Student: The target is rubrerythrin from Thermasporomyces composti: MTVLGLSGLAGPGLAGCTTSSPDATPATKRPAAPVTTPPPPPPDPDLPVLSAAVESERHLLSLYTAALERLPDLRDDLEEFVRRHEEHLAALTALVGPEVDATAAGLATTAPSTTPPSRSETLAALVAAEKAAVTDRDKDLRAVQGADHARLLAVIGACEATHVVALDELVEKL

The starting nanobody, numbered sequentially along its chain, is: DVQLVESGGGLVQPGGSLRLSCAASESYFGPYMMAWYRQGPGEQRELVAVITSSGTTNYADSVKGRFTISRDNAKNMVYLLMSNLRPEDTAVYYCNRYIPGPWGQGTQVTVSS

A model of the two together, with the target as the first chain:
Amino acid sequence: MTVLGLSGLAGPGLAGCTTSSPDATPATKRPAAPVTTPPPPPPDPDLPVLSAAVESERHLLSLYTAALERLPDLRDDLEEFVRRHEEHLAALTALVGPEVDATAAGLATTAPSTTPPSRSETLAALVAAEKAAVTDRDKDLRAVQGADHARLLAVIGACEATHVVALDELVEKL
Amino acid sequence: DVQLVESGGGLVQPGGSLRLSCAASESYFGPYMMAWYRQGPGEQRELVAVITSSGTTNYADSVKGRFTISRDNAKNMVYLLMSNLRPEDTAVYYCNRYIPGPWGQGTQVTVSS
Repeated sequence: MTVLGLSGLAGPGLAGCTTSSPDATPATKRPAAPVTTPPPPPPDPDLPVLSAAVESERHLLSLYTAALERLPDLRDDLEEFVRRHEEHLAALTALVGPEVDATAAGLATTAPSTTPPSRSETLAALVAAEKAAVTDRDKDLRAVQGADHARLLAVIGACEATHVVALDELVEKL
Repeated sequence: DVQLVESGGGLVQPGGSLRLSCAASESYFGPYMMAWYRQGPGEQRELVAVITSSGTTNYADSVKGRFTISRDNAKNMVYLLMSNLRPEDTAVYYCNRYIPGPWGQGTQVTVSS
């Protein structure tokens, strides 16, 4: 029996709108409408996935930064990949907020190595990282509930896949 | 090696404005996303604003609408225009790449009534 009303979920309401109405023609001054703040919306269930994607993009940028510090002659070859990862990160951090991103305790930094990698090892590490990112973006887009979030993750993954191809071509040219 | 230098800090009244500047070496500035961080007394360093090499920006919620980050790629400069300053904005402000390298000395901003 089915007394459990399935009354529609009360989502976060529209209540709490601030209104001002200055147009009282003949009357005494009306007080401003009371301001009711709506309750905070529930946490977006996609935020953990999006935050992990932020960390993935930060990791990729850290690898490119290390590569360019070791091999500055690759700047012209790699800078477009850096720009694309920057735009990925900016799009993701617009959704999760840069404060989440700034917890320095989790930020991967390359420890100074006693044995610097060769050029080919450096490029191979970039390729491997881009391939892993493609796999992770595919998992991420299947895990998120928001269609716009899935779309963004899919575009990022496609871009990362083009980086794999482009980096492989760069390796063969060098 | 000095790779970046922050400047433009000072003492300002609540509601005031300051413009911070960051001069970076070419190799440190590069194609990189740049950022401003701050560290208040007894606090951890926190990210304030970021800007991509193409000019896309994001801000911490605490400063959104009051602070504006910008960059001049030809001069290897990053700026932070701070408006409507509050006492809680008091901190040492640091510029760095978004993926940080060695930190500079920072520039002190003090907002005091």

Tutor: Every structure and binding outcome we discuss is a computed prediction, not a measurement.

Student: For binding, is the design with binder threonine 56 to glycine, in CDR2, an upgrade or a downgrade?

Tutor: A predicted downgrade. Neither version has a reliable placement on the target, so contacts cannot explain it. The starting sequence remains the reference, the best design so far, on which the next edit is made.

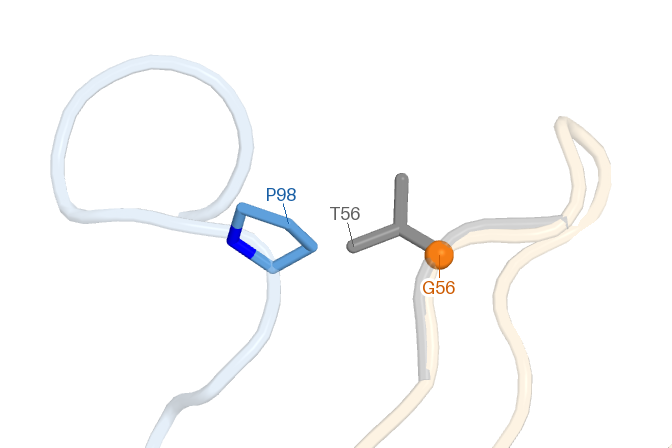
Threonine 56 to glycine near target Pro98, with the old binder laid onto the new pose, the old side chain gray, the new residue orange and the target blue. Here and below, any dashes link polar atoms that lie close in one sampled model; the description keeps to bonds found in a majority of the models.

Student: Suppose someone changes asparagine 58 to isoleucine, also in CDR2. Is that an upgrade?

Tutor: Yes, a large predicted upgrade. The previously unplaced binder now settles on the target's helices, with its Ile58 against target Ala90, Thr93 and Pro98. That largely nonpolar patch probably suits a hydrocarbon better than an amide, which is costly to pull out of water. This design becomes the reference.

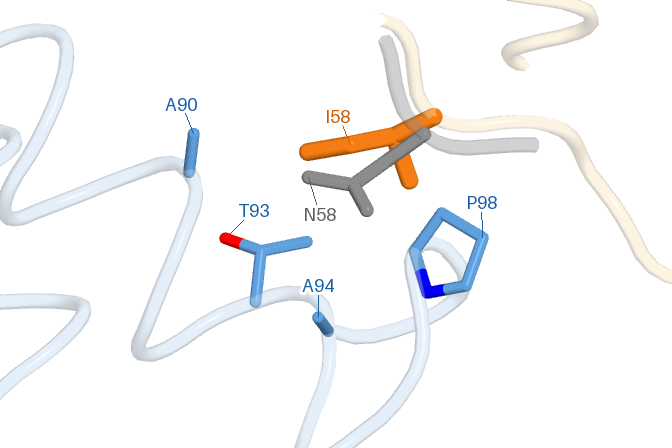
Asparagine 58 to isoleucine, with target Ala90, Thr93, Ala94 and Pro98.

Student: How do tyrosine 32 to glycine, serine 53 to phenylalanine and tyrosine 98 to phenylalanine together affect the bound state?

Tutor: The modelled bound state is greatly destabilised. In the reference, CDR1 Tyr32 rests on target Thr65, CDR2 Ser53 hydrogen-bonds to target Glu86, and CDR3 Tyr98 lies against target Arg58 and Leu89. With all three loops edited, no dependable pose remains, and no single edit can be blamed.

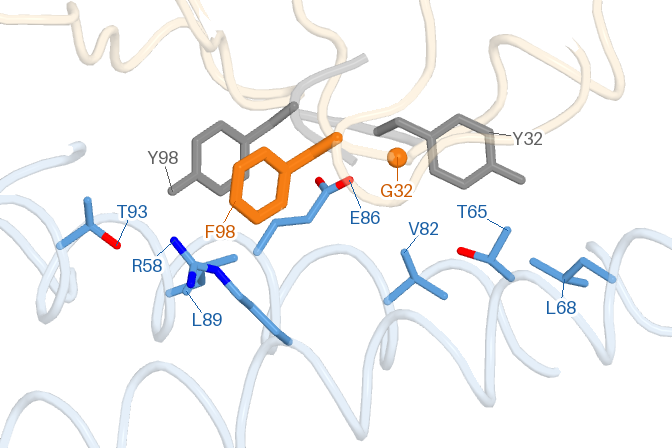
Tyrosine 98 to phenylalanine and tyrosine 32 to glycine, with target Arg58, Thr65, Leu68 and Leu89.

Student: What does glycine 30 to alanine, in CDR1, mean for target engagement?

Tutor: Stronger engagement is predicted. Either residue only grazes target Arg75, but neighbouring binder Pro31 gains packing on target Leu68. Meanwhile binder Leu47 and Ile99 lose their packing on target Pro98 and Arg58, respectively. Alanine is less flexible than glycine and may steady the loop. The edit joins Ile58 in the reference.

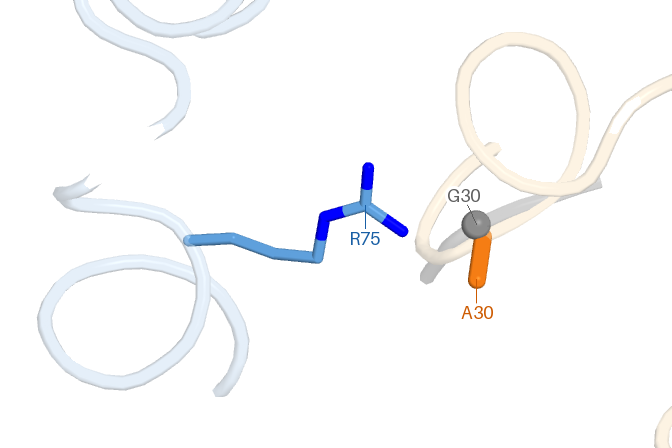
Glycine 30 to alanine, with target Arg75.

Student: Is the design with threonine 52 to phenylalanine, in CDR2, a stronger binder?

Tutor: No, it is predicted to be far weaker. Binder Thr52 fits against target Glu86 and Glu87 and hydrogen-bonds to the latter. Phenylalanine cannot make that bond and probably crowds the site, and the binder's placement becomes uncertain.

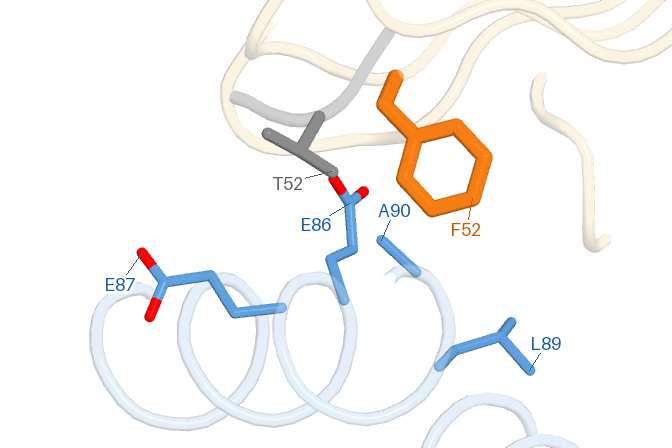
Threonine 52 to phenylalanine, with target Glu86, Glu87, Leu89 and Ala90.

Student: If serine 53 to threonine is the only difference from the reference, does binding stay the same?

Tutor: No, it is expected to decrease. Threonine keeps serine's backbone and side-chain hydrogen bonds to target Glu86 and adds packing there, but binder Tyr32 loses contact with target Leu68. The extra methyl group may nudge the binder out of its fit, so Ser53 stays.

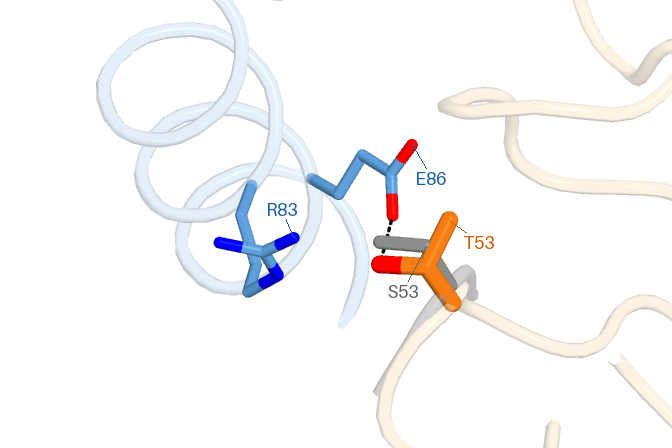
Serine 53 to threonine, with target Arg83 and Glu86.

Student: Is combining alanine 30 to isoleucine, threonine 52 to alanine and isoleucine 99 to phenylalanine an upgrade or a downgrade?

Tutor: A large predicted downgrade, with no trustworthy pose. Beforehand, binder Ala30 brushes target Arg75, Thr52 bonds to target Glu87, and Ile99 in CDR3 sits on target Ser62. Losing the hydroxyl could matter, as could either bulkier side chain; this design cannot separate them.

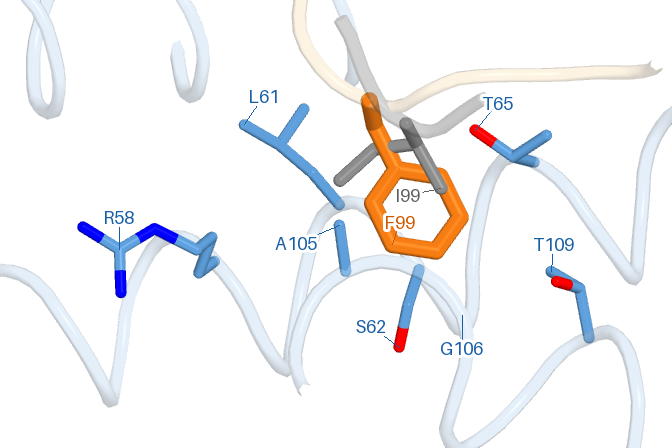
Isoleucine 99 to phenylalanine, with target Arg58, Leu61, Ser62 and Thr65.

Student: Suppose the only edit is threonine 52 to glycine. Is that an upgrade?

Tutor: No, a steep downgrade in predicted binding, and the pose is again unresolved. Glycine has no side chain to lie against target Glu86 and Glu87 or donate a hydrogen bond. Since both shrinking and enlarging the residue hurt, the site seems to need threonine's combination of shape and hydroxyl.

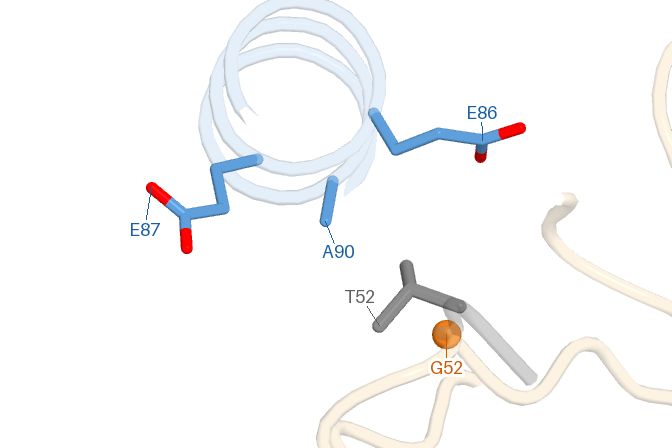
Threonine 52 to glycine, with target Glu86, Glu87 and Ala90.

Student: How would you characterise the impact of isoleucine 58 to leucine on the bound state?

Tutor: Its computed stability is essentially unaltered. In the current reference, binder Ile58 covers target Ala90 and Thr93; leucine covers both and also reaches Ala94. The patch apparently accepts either aliphatic shape, and the added contact brings no clear gain. The reference keeps isoleucine.

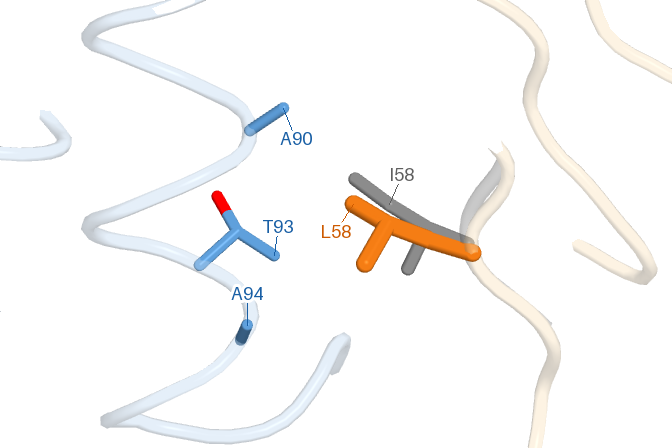
Isoleucine 58 to leucine, with target Ala90, Thr93 and Ala94.

Student: Predict the consequence of tyrosine 98 to alanine for target engagement.

Tutor: Much weaker engagement is expected. Binder Tyr98 at this stage hydrogen-bonds to target Arg58 and Asp101 while leaning on Leu89. Alanine has neither the ring nor the hydroxyl to span these nonpolar and charged partners, which may be why the design finds no settled position.

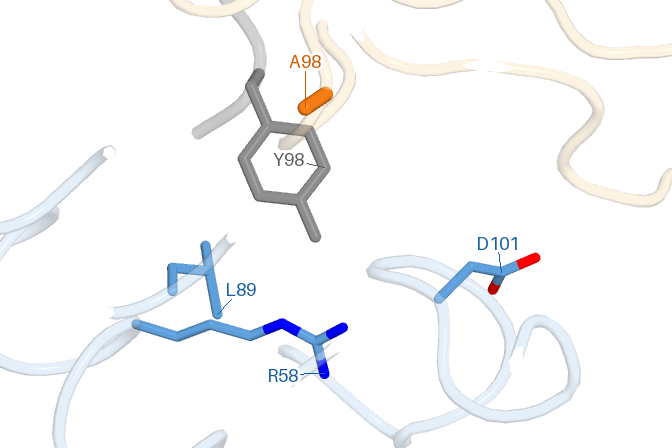
Tyrosine 98 to alanine, with target Arg58, Leu89 and Asp101.

Student: Do threonine 52 to asparagine, tyrosine 59 to phenylalanine and proline 100 to glutamate make a stronger binder?

Tutor: No, a far weaker one is predicted, without a clear pose. In the reference, CDR2 Tyr59 only skims target Pro98, and CDR3 Pro100 hardly reaches target Ala105. That makes losing binder Thr52, with its bond to target Glu87, the natural suspect, but the asparagine edit is not isolated.

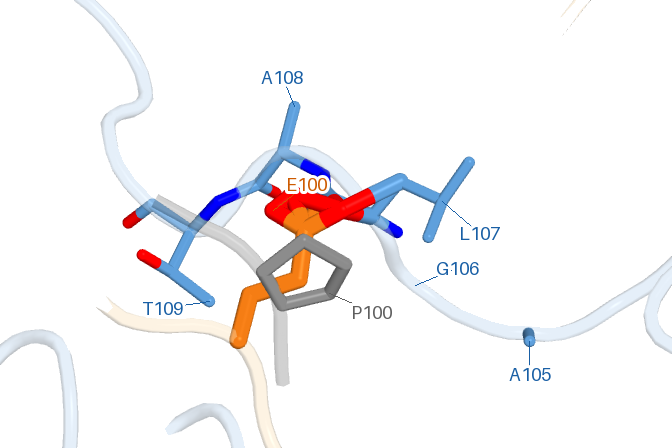
Proline 100 to glutamate, with target Ala105 through Thr109.

Student: With isoleucine 99 to tyrosine as the sole edit, does binding remain the same?

Tutor: No, modelled binding falls sharply. Isoleucine contacts target Ser62, whereas tyrosine lies on Leu61. Binder Leu47 regains target Pro98, but binder Tyr32 loses target Leu68, and Thr52 no longer packs against target Glu86 and Glu87. The large ring may tilt the binder at the other loops' expense.

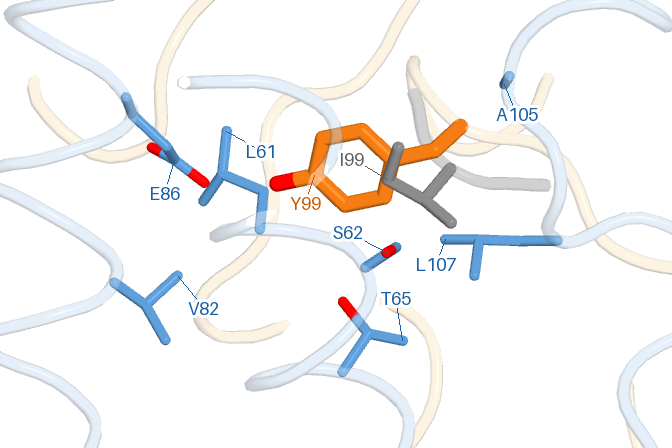
Isoleucine 99 to tyrosine, with target Leu61, Ser62 and Thr65.

Student: Take threonine 52 to tyrosine, serine 54 to glutamine and arginine 97 to lysine together. Upgrade or downgrade?

Tutor: A severe predicted downgrade, leaving the placement in doubt. The reference has binder Thr52 bonded to target Glu87, Ser54 lightly touching target Arg83 and Glu87, and CDR3 Arg97 in a salt bridge with target Glu69. Crowding by Tyr52 would fit the phenylalanine result, though the other edits may contribute.

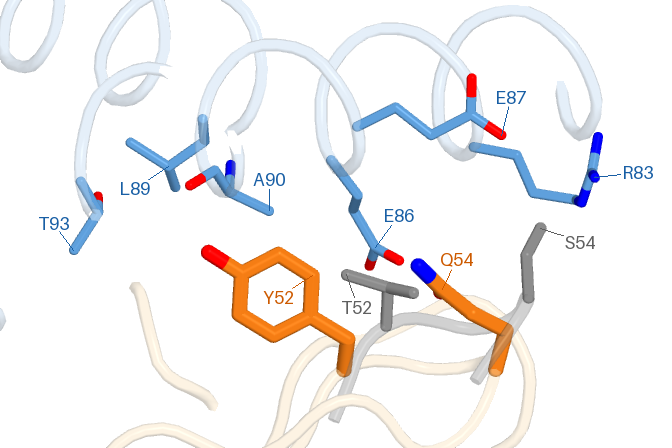
Threonine 52 to tyrosine and serine 54 to glutamine, with target Arg83, Glu86 and Glu87.

Student: Suppose someone changes serine 53 to proline. Is that an upgrade for binding?

Tutor: No, a major computed downgrade, with no convincing pose. Binder Ser53 holds target Glu86 through both backbone and side chain. Proline lacks the amide hydrogen and the hydroxyl, so it presumably forfeits both bonds, and its ring may distort CDR2.

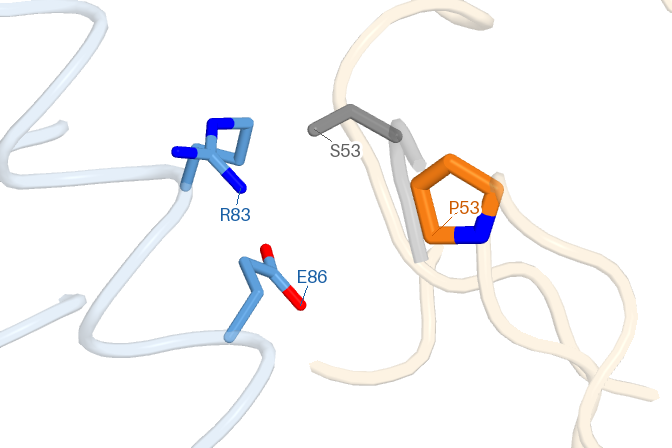
Serine 53 to proline, with target Arg83 and Glu86.

Student: What happens to the bound state with tyrosine 28 to phenylalanine, tyrosine 32 to phenylalanine and proline 100 to aspartate?

Tutor: It is predicted to be stabilised. In CDR1, residue 28 has no lasting target contact either way, and Phe32 keeps tyrosine's packing on target Thr65 and Leu68, so that hydroxyl looks dispensable. Binder residue 100 trades a glancing contact with target Ala105 for one with Thr65. Nearby, binder Tyr98 gains a backbone hydrogen bond to target Arg58, and Ile99 packs against that arginine again. CDR3 may sit better, but no edit earns the credit alone. All three enter the reference.

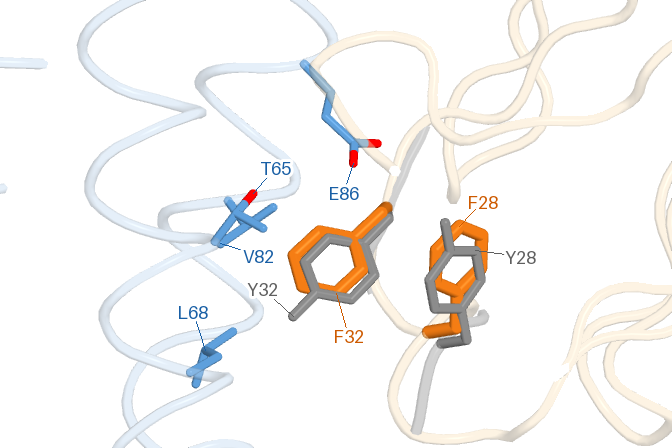
Tyrosine 32 to phenylalanine and tyrosine 28 to phenylalanine, with target Thr65, Leu68, Val82 and Glu86.

Student: What do you predict for engagement after serine 54 to histidine, in CDR2?

Tutor: Much weaker predicted engagement. Serine only grazes target Arg83, Glu86 and Glu87, and histidine just Arg83. However, binder Thr52 and Thr56 both lose their hydrogen bonds to target Glu87, and Thr52 loses its packing there. Residue 54 probably needs to be small so its neighbours can reach the glutamate.

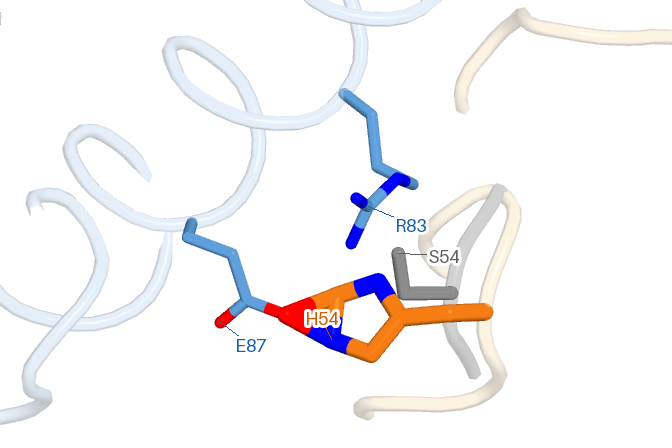
Serine 54 to histidine, with target Arg83 and Glu87.

Student: Is the design with proline 31 to alanine, in CDR1, a stronger binder?

Tutor: No, it is modelled as weaker. The proline ring nestles against target Leu68, Glu79 and Val82, while alanine merely brushes Arg75, Val82 and Glu86. Binder Leu47 picks up target Ala102, apparently too little to make up for the ring's packing and rigidity.

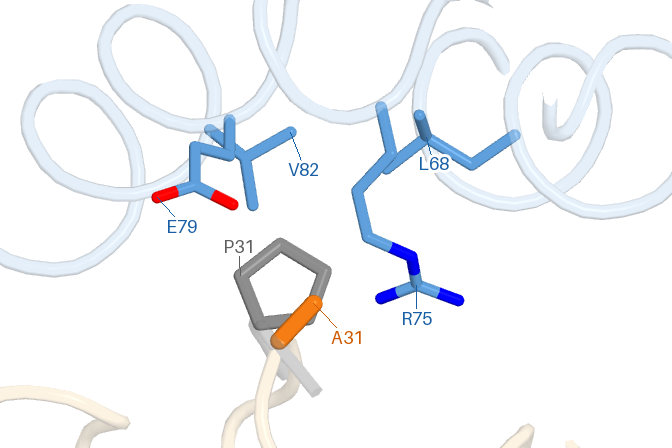
Proline 31 to alanine, with target Leu68, Arg75, Glu79 and Val82.

Student: If arginine 97 to lysine is the only difference from the reference, is binding unchanged?

Tutor: No, predicted binding decreases. Both residues form a salt bridge with target Glu69, and binder Asp100 even gains a hydrogen bond to target Ser62, so the contacts do not explain the drop. Arginine's broad, flat charged group may pair better with the carboxylate.

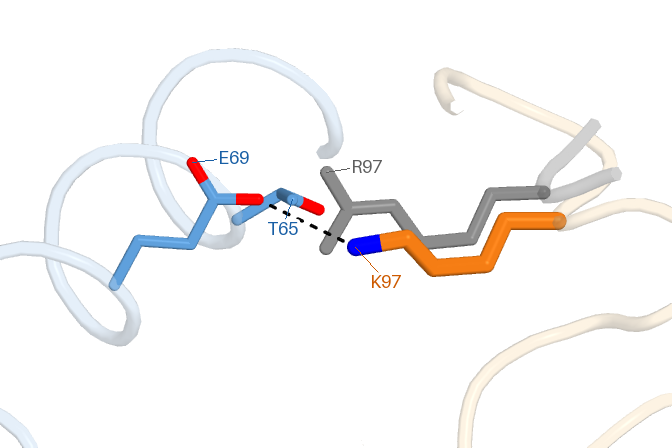
Arginine 97 to lysine, with target Thr65 and Glu69.

Student: Which design comes out best overall?

Tutor: The one carrying asparagine 58 to isoleucine, glycine 30 to alanine, tyrosine 28 to phenylalanine, tyrosine 32 to phenylalanine and proline 100 to aspartate. It is predicted to bind far better than the start, with a confidently modelled interface.

Its sequence is: DVQLVESGGGLVQPGGSLRLSCAASESFFAPFMMAWYRQGPGEQRELVAVITSSGTTIYADSVKGRFTISRDNAKNMVYLLMSNLRPEDTAVYYCNRYIDGPWGQGTQVTVSS

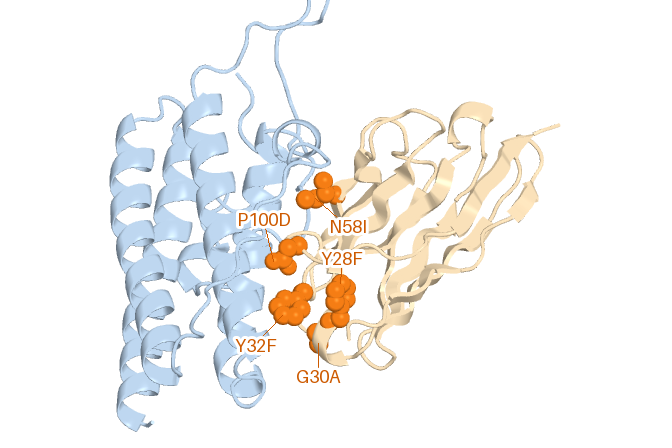
The whole final complex, with the target pale blue, the binder pale orange and side chains that differ from the start as orange spheres.

Student: So what does this target want from a binder?

Tutor: The predictions favor isoleucine or leucine at binder position 58, over target Ala90 and Thr93. They also favor small hydroxyl-bearing residues in CDR2, with Ser53 bonding to target Glu86, and Thr52 and Thr56 to Glu87.

In CDR1, they favor Ala30, whose backbone ends up bonded to target Arg75, followed by nonpolar packing: Pro31 and Phe32 around target Leu68, and Met33 on target Glu86 and Leu89, though no design varies that methionine. In CDR3, they favor Arg97 opposite target Glu69, Tyr98 spanning target Arg58, Leu89 and Asp101, and Ile99 against target Arg58, Leu61 and Ser62.

They argue against replacing binder Thr52, putting proline at 53, adding bulk at 53, 54 or 99, or removing the rings at 31 and 98. Even conservative edits at 53 and 97 lower predicted binding while keeping their bonds, so preserving a contact does not guarantee preserving the fit.